Q: A phenylalanine on a strand of the target, the ribonuclease P protein component from unclassified Candidatus Riflebacteria, lies amid this site. How does the binder meet it?

Target: MSVGNPQDSGRATLRAHSEFQRVFKEGTRFFRDGLGFCVRKASGISFRFGLSVPRRFGNAVLRNRLRRRIKEVIRHSSVLPESAELVICVNRPCAQFTFASLQAVCEWAFARVTRMRVIEPVAA

Starting binder: QPPRRLVIEIRLGPRVRLILSADDRDLAGAVEFFRFLFGERGAELLDEAFEEARRELRRDPERFERRLRRELRRGPFDELGIRDIEVSVSEED

The two are predicted to dock like this:
Amino acid sequence: MSVGNPQDSGRATLRAHSEFQRVFKEGTRFFRDGLGFCVRKASGISFRFGLSVPRRFGNAVLRNRLRRRIKEVIRHSSVLPESAELVICVNRPCAQFTFASLQAVCEWAFARVTRMRVIEPVAA
Amino acid sequence: QPPRRLVIEIRLGPRVRLILSADDRDLAGAVEFFRFLFGERGAELLDEAFEEARRELRRDPERFERRLRRELRRGPFDELGIRDIEVSVSEED
């Protein structure tokens, strides 16, 4: 019997600075509707995500609310990518997003990432 | 008066692609994303290019493309080894 890790119950997040840097350094970057997406696709990894919400875009209350809303979009999405690490970067004041706009742009991005083929698995 | 759904696509090498509509919030957001990716000089470059060319975007999209491409080629991207810079403006429904 093993003790389950609550953090692995479907909310795998990037935590360490080096994990964010790997996505920024190696990933493909695209932008739409105020959100930037940095994506690293590789065989043998599970989906993980991180959020970047710079302080210039809102106070702590507004930034935490936006993080929670994005996490809710991820939690309920039926199109989450596989074999990807994703950093979602906020590029507009937090108050300018509605839940509907976040959902629309994130779902567009997730579908796009899903259609990106994993770089052909290398036998290793 | 046809609908004006102008979309600006900017590609910087094989890994960076921005797709934005030609409206003030999307342009400002793109500048902020450049700041995140390339620092203050990149943001200032794009912001200045957008500010100067905004009216031309709707009147002369090809001139907007050429000007934006020229400005991007003068920026820090050359120093970062980014040689493949593409800009296009298209109409989208």

A: That is target F31. The binder's second strand pairs with its backbone, while the first helix lies against it. All structures and outcomes here are a model's predictions, plausible but untested by experiment. Each variant carries replacements in the binder and is compared with the reference, the best design so far.

Q: What do A30K and E32D do?

A: In the helix, A30 touches target F31, while E32 forms a salt bridge with target R56. The variant is predicted to bind far worse and has no reliable pose. Lysine may crowd the ring, or aspartate fall short of the arginine.

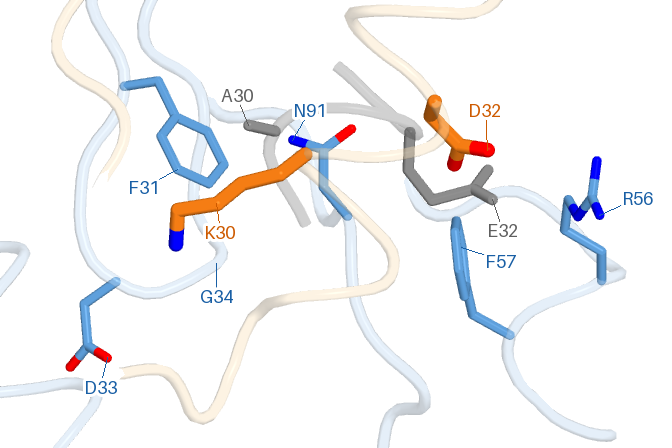
A30K and E32D overlaid on the earlier pose near target F31 and R56, with old side chains gray, new ones orange and target residues blue. Only one of the repeated predictions is pictured each time, with dashes for its possible hydrogen bonds; the text follows the consensus of the predictions, so the two can differ.

Q: And D26S, A30V and L37F?

A: These helix positions adjoin target D33, F31 and R29, respectively. The prediction puts the variant far behind. Binder F37 reaches target F24, but backbone hydrogen bonds to target R29, F31 and N91 disappear, suggesting that added bulk shifts the binder.

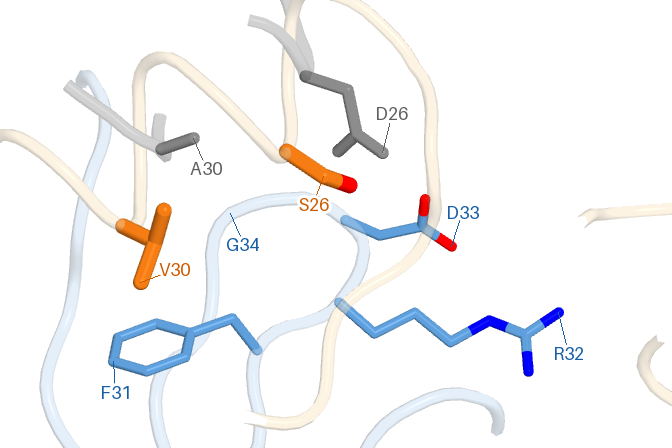
D26S and A30V near target F31, R32 and D33.

Q: What about R15Q, L18D and F33M?

A: Loop residue R15 hydrogen-bonds to the target backbone at K25 and E26, L18 touches target F31, and F33 nestles among target R29, F30, F31, G36 and N91. Binding is much less likely, by the model. No dependable pose emerges, perhaps because hydrophobic packing suffers.

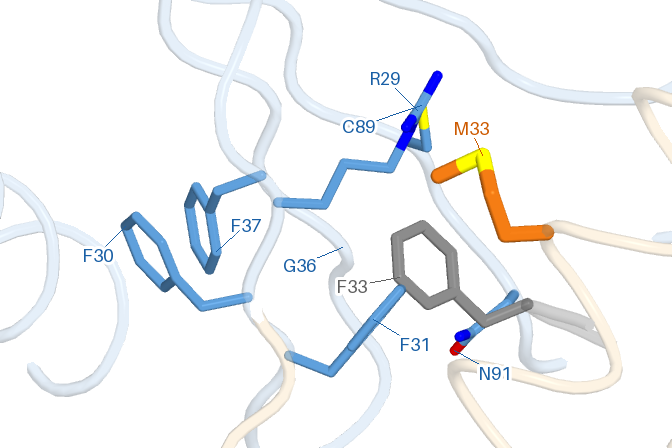
F33M among target F31, G36 and N91.

Q: How do L18R, E32G and F33L fare?

A: L18 and F33 share target F31, and E32 pairs with target R56. Expected affinity drops sharply, leaving the placement uncertain. Glycine removes a charge and may loosen the helix, though any of the three could be responsible.

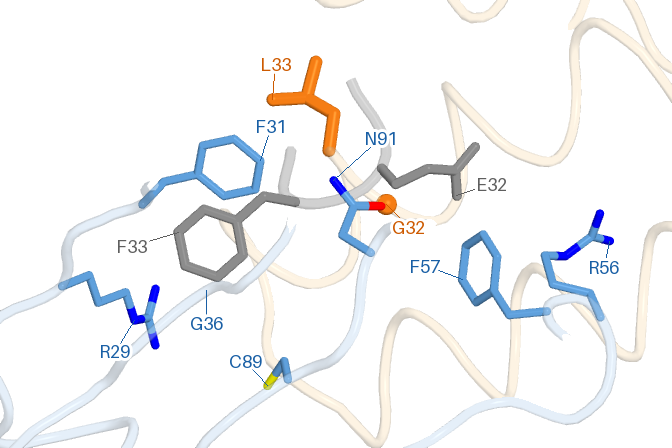
F33L and E32G near target F31, R56 and F57.

Q: Suppose F33L comes with D26E?

A: D26 sits near the like-charged target D33, and F33 lies against the target's strands. This pair comes out far behind in the prediction, without a settled pose. Glutamate keeps the negative charge, and leucine may underfill the ring's space.

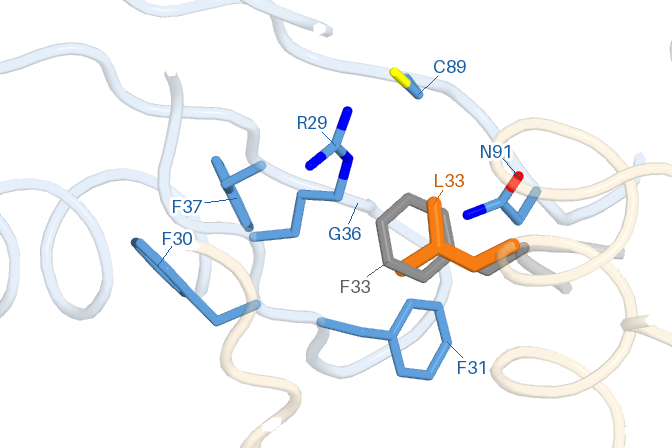
F33L beside target F30, F31 and G36.

Q: What of L20H with D26N?

A: Strand residue L20 touches target F31, and D26 neighbours target D33. Much worse binding is predicted, with no trustworthy arrangement. A polar histidine against phenylalanine may cost more than removing the repulsion gains.

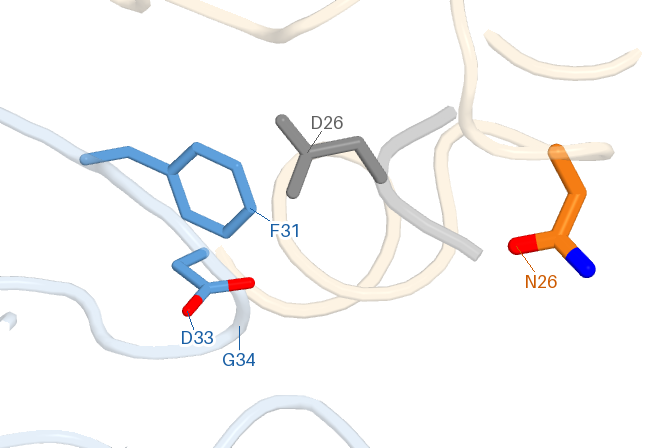
D26N overlaid on the earlier pose near target D33.

Q: And V16D, F33N and F36V?

A: V16 touches target R29, F33 rests by target F31, and F36 meets target F24 and C89. The model finds binding far less likely and cannot place the variant firmly. Losing both rings plausibly hollows out the helix's binding face.

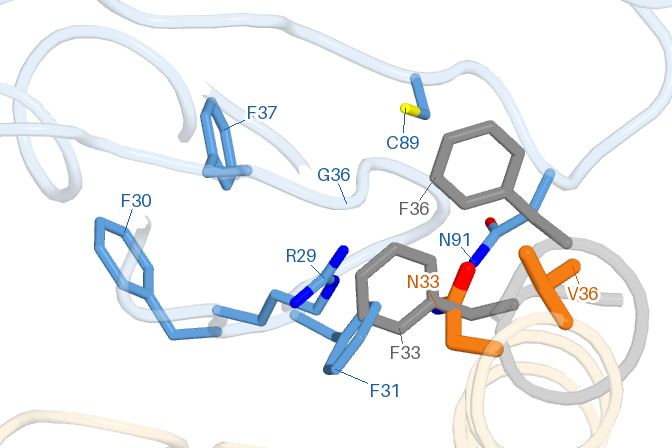
F33N and F36V near target F31 and C89.

Q: What if F36V accompanies R15L?

A: R15 bonds to the target backbone, and F36 leans on target F24. These replacements are expected to reduce affinity greatly. The pose is unresolved; leucine's inability to form side-chain hydrogen bonds and valine's short reach may both contribute.

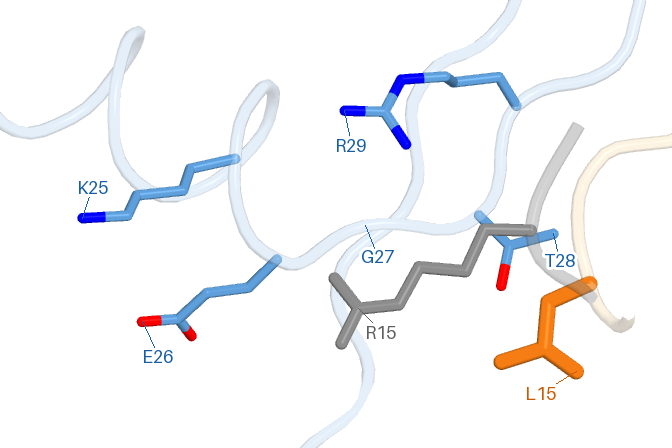
R15L overlaid on the earlier pose near target K25 and E26.

Q: How about R15H and I19L?

A: R15 reaches target K25 and E26, while I19 pairs with target F31 and touches target W108. The variant is predicted to bind worse. H15 keeps only its backbone bond to target R29, and L19 trades its contacts for target R112, suggesting a looser hold along the strand.

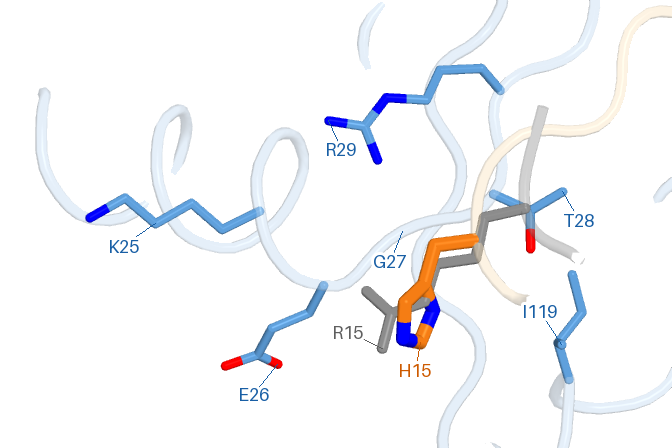
R15H near target K25, E26 and R29.

Q: What happens with Q1E, R17F and S21P?

A: Q1 and S21 have no lasting target contact. R17 pairs with the target strand but sits near positively charged target R112. The variant comes out ahead in the prediction and becomes the reference. F17 keeps the pairing and rests against target T28 and F30. Exchanging repulsion for aromatic packing probably helps, although R17F is not tested alone.

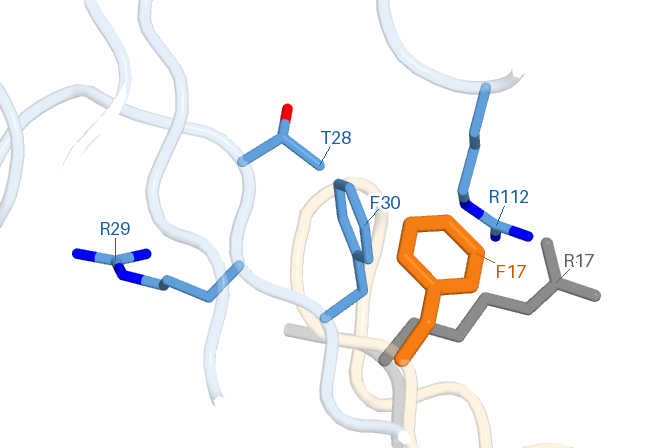
R17F near target T28, F30 and R112.

Q: From there, what do V16D and F34L do?

A: V16 grazes target R29, and F34 makes no consistent target contact. Better binding is predicted, so both carry forward. D16 forms a salt bridge with target R29, and binder R15 rearranges its hydrogen bonds. Either may help, but F34L could also act indirectly.

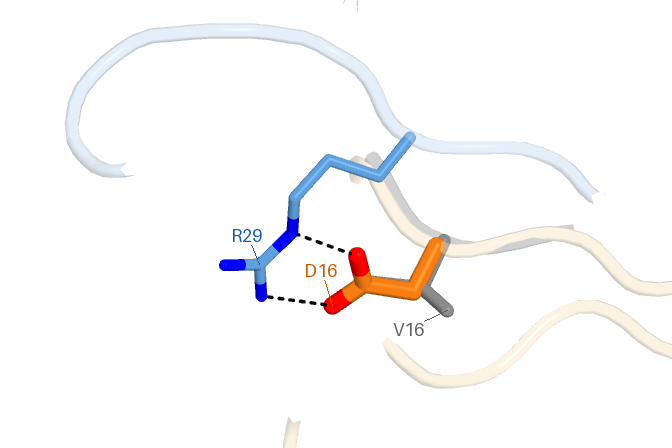
V16D beside target R29.

Q: And F17Y with R35P?

A: F17 lies against target T28 and F30, while R35 has no stable target partner. By the model, this variant is much less likely to bind and lacks a clear pose. Proline may disrupt the helix, so tyrosine cannot be judged separately.

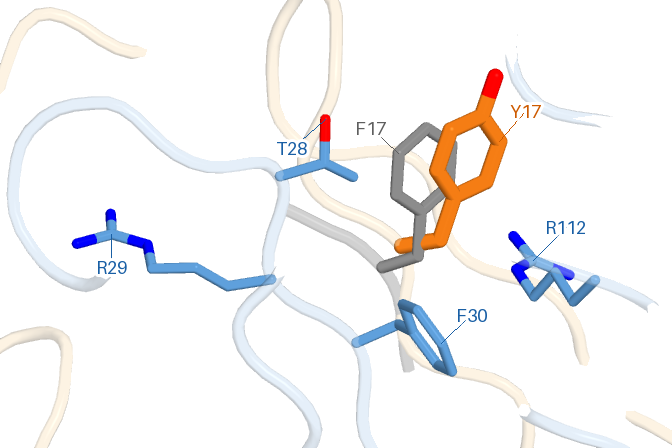
F17Y overlaid on the earlier pose near target T28 and F30.

Q: What about F17W and L37F?

A: F17 covers target T28 and F30, and L37 touches target R29. The pair falls behind in the prediction. W17 keeps those contacts, and binder F37 adds target F24 and C38, but binder E32 loses target N91. Larger rings may nudge the helix aside.

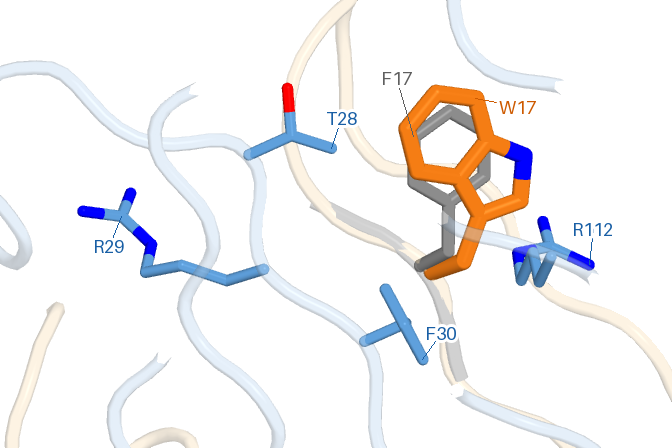
F17W against target T28 and F30.

Q: How does R15L fare with F36W?

A: R15 now bonds to the backbone of target F24, K25 and G27, and F36 touches target F24. Predicted binding is far worse, with no convincing pose. Lost hydrogen bonds or an oversized ring could explain it.

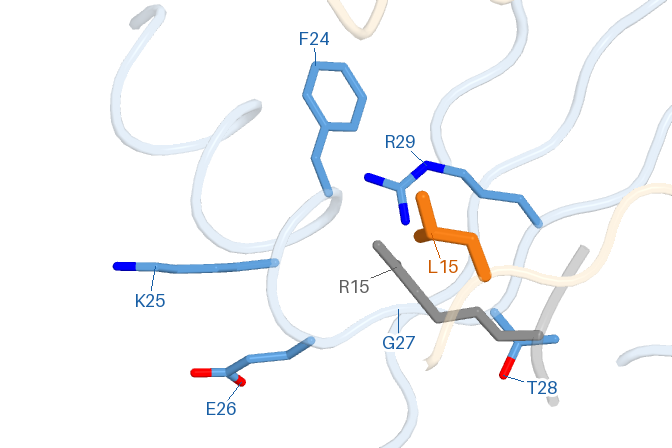
R15L near target F24, K25 and G27.

Q: And E9F with F33L?

A: E9, on the first strand, forms a salt bridge with target R112, and F33's neighbours now include target C38. A large loss of affinity is expected. The model settles on no pose, possibly because a charge pair and central packing go together.

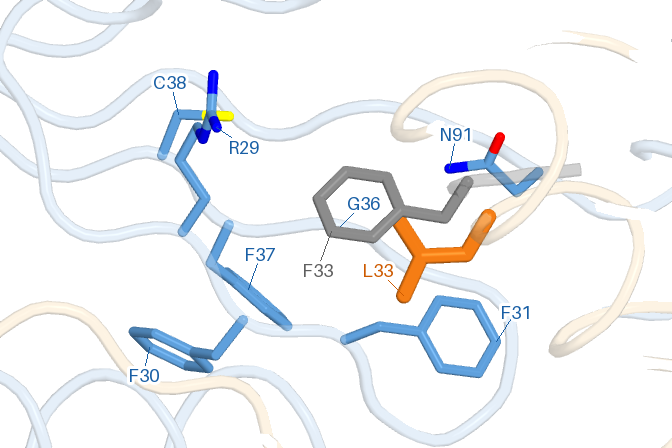
F33L overlaid on the earlier pose near target F31 and C38.

Q: What do D16V and P76N do?

A: D16 has its salt bridge to target R29, while loop residue P76 has no persistent target contact. The replacements are expected to enhance affinity, giving a new reference. V16 still touches target R29; binder R15 regains its bond to target E26, and L18 leaves target F31. The contacts do not clearly explain the gain, but the salt bridge seems dispensable.

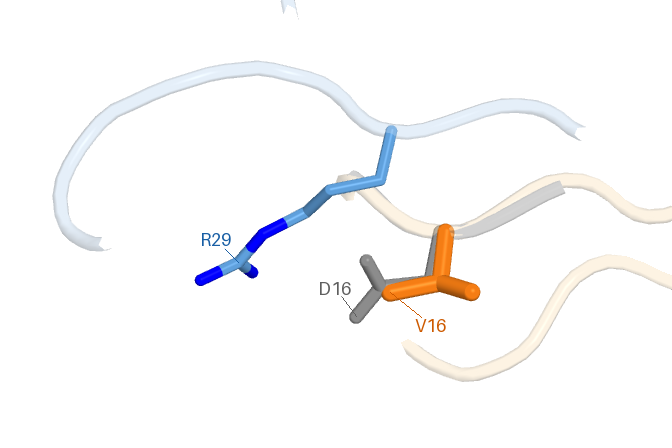
D16V beside target R29.

Q: What of R15T, E32D and I82D?

A: R15 bonds to the backbone of target K25, E26 and G27, E32 pairs with target R56, and I82 has no regular target partner. The variant lands far behind in the prediction. T15 and D32 only brush the target, though binder R5 gains a salt bridge with target D33. The shorter side chains probably lack reach.

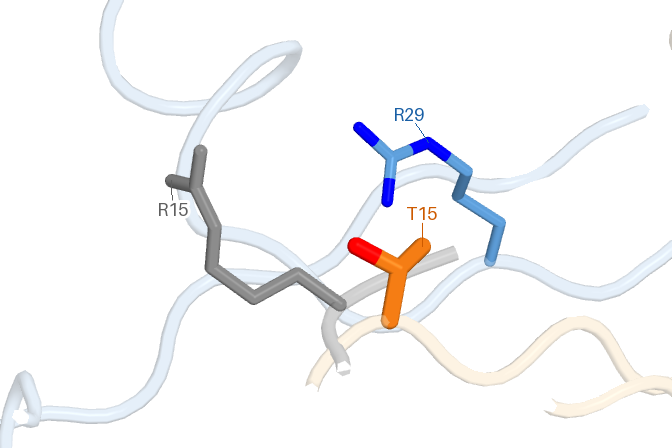
R15T near target R29, with the old binder overlaid on the new pose.

Q: And E9W, I19S and F33L?

A: E9 pairs with target R112, I19 touches target R32 and W108, and F33 fills the centre of the site. Binding becomes much less likely, by the model, and no pose is reliable. Lost charge pairing and thinner packing are plausible causes.

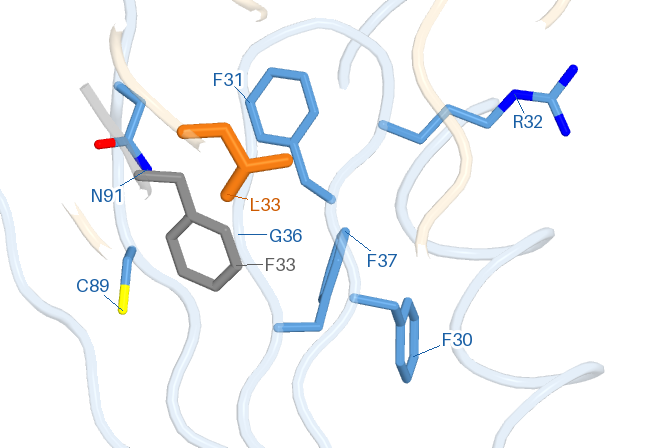
F33L overlaid on the earlier pose near target F31, C89 and N91.

Q: Which design is best overall?

A: The one carrying Q1E, R17F, S21P, F34L and P76N, with valine restored at position 16. It is predicted to bind far better than the start, with a confidently modelled interface.

Final binder: EPPRRLVIEIRLGPRVFLILPADDRDLAGAVEFLRFLFGERGAELLDEAFEEARRELRRDPERFERRLRRELRRGNFDELGIRDIEVSVSEED

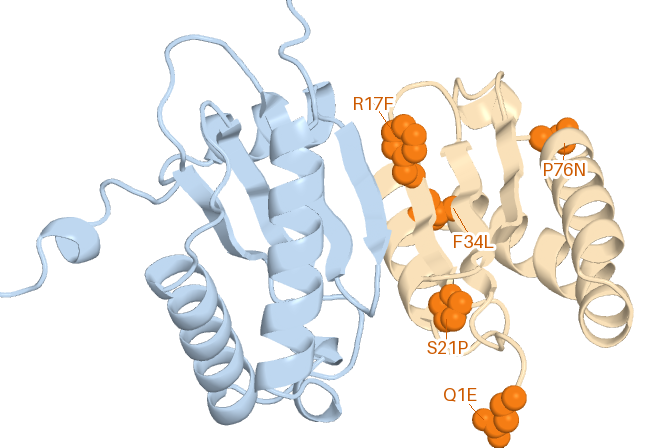
The final complex, with the target pale blue, the binder pale orange and side chains that differ from the start as orange spheres.

Q: What does this target want from a binder?

A: The predictions favor a strand paired with target R29 and F31, with binder F17 against target F30 and I19 against target W108. Position 16 accepts valine or aspartate. On the binder's helix, they favor a small A30, aromatic F33 and F36, and leucine at 37. Long charged side chains complete the interface: R15 reaching the target backbone, E32 meeting target R56, and E9 meeting target R112.

They disfavor shortening binder residues 15 or 32, removing the ring at 33, enlarging 30 or 37, putting polar groups at 18 or 20, and placing proline in the binding helix. Because every variant combines replacements, each preference remains an inference.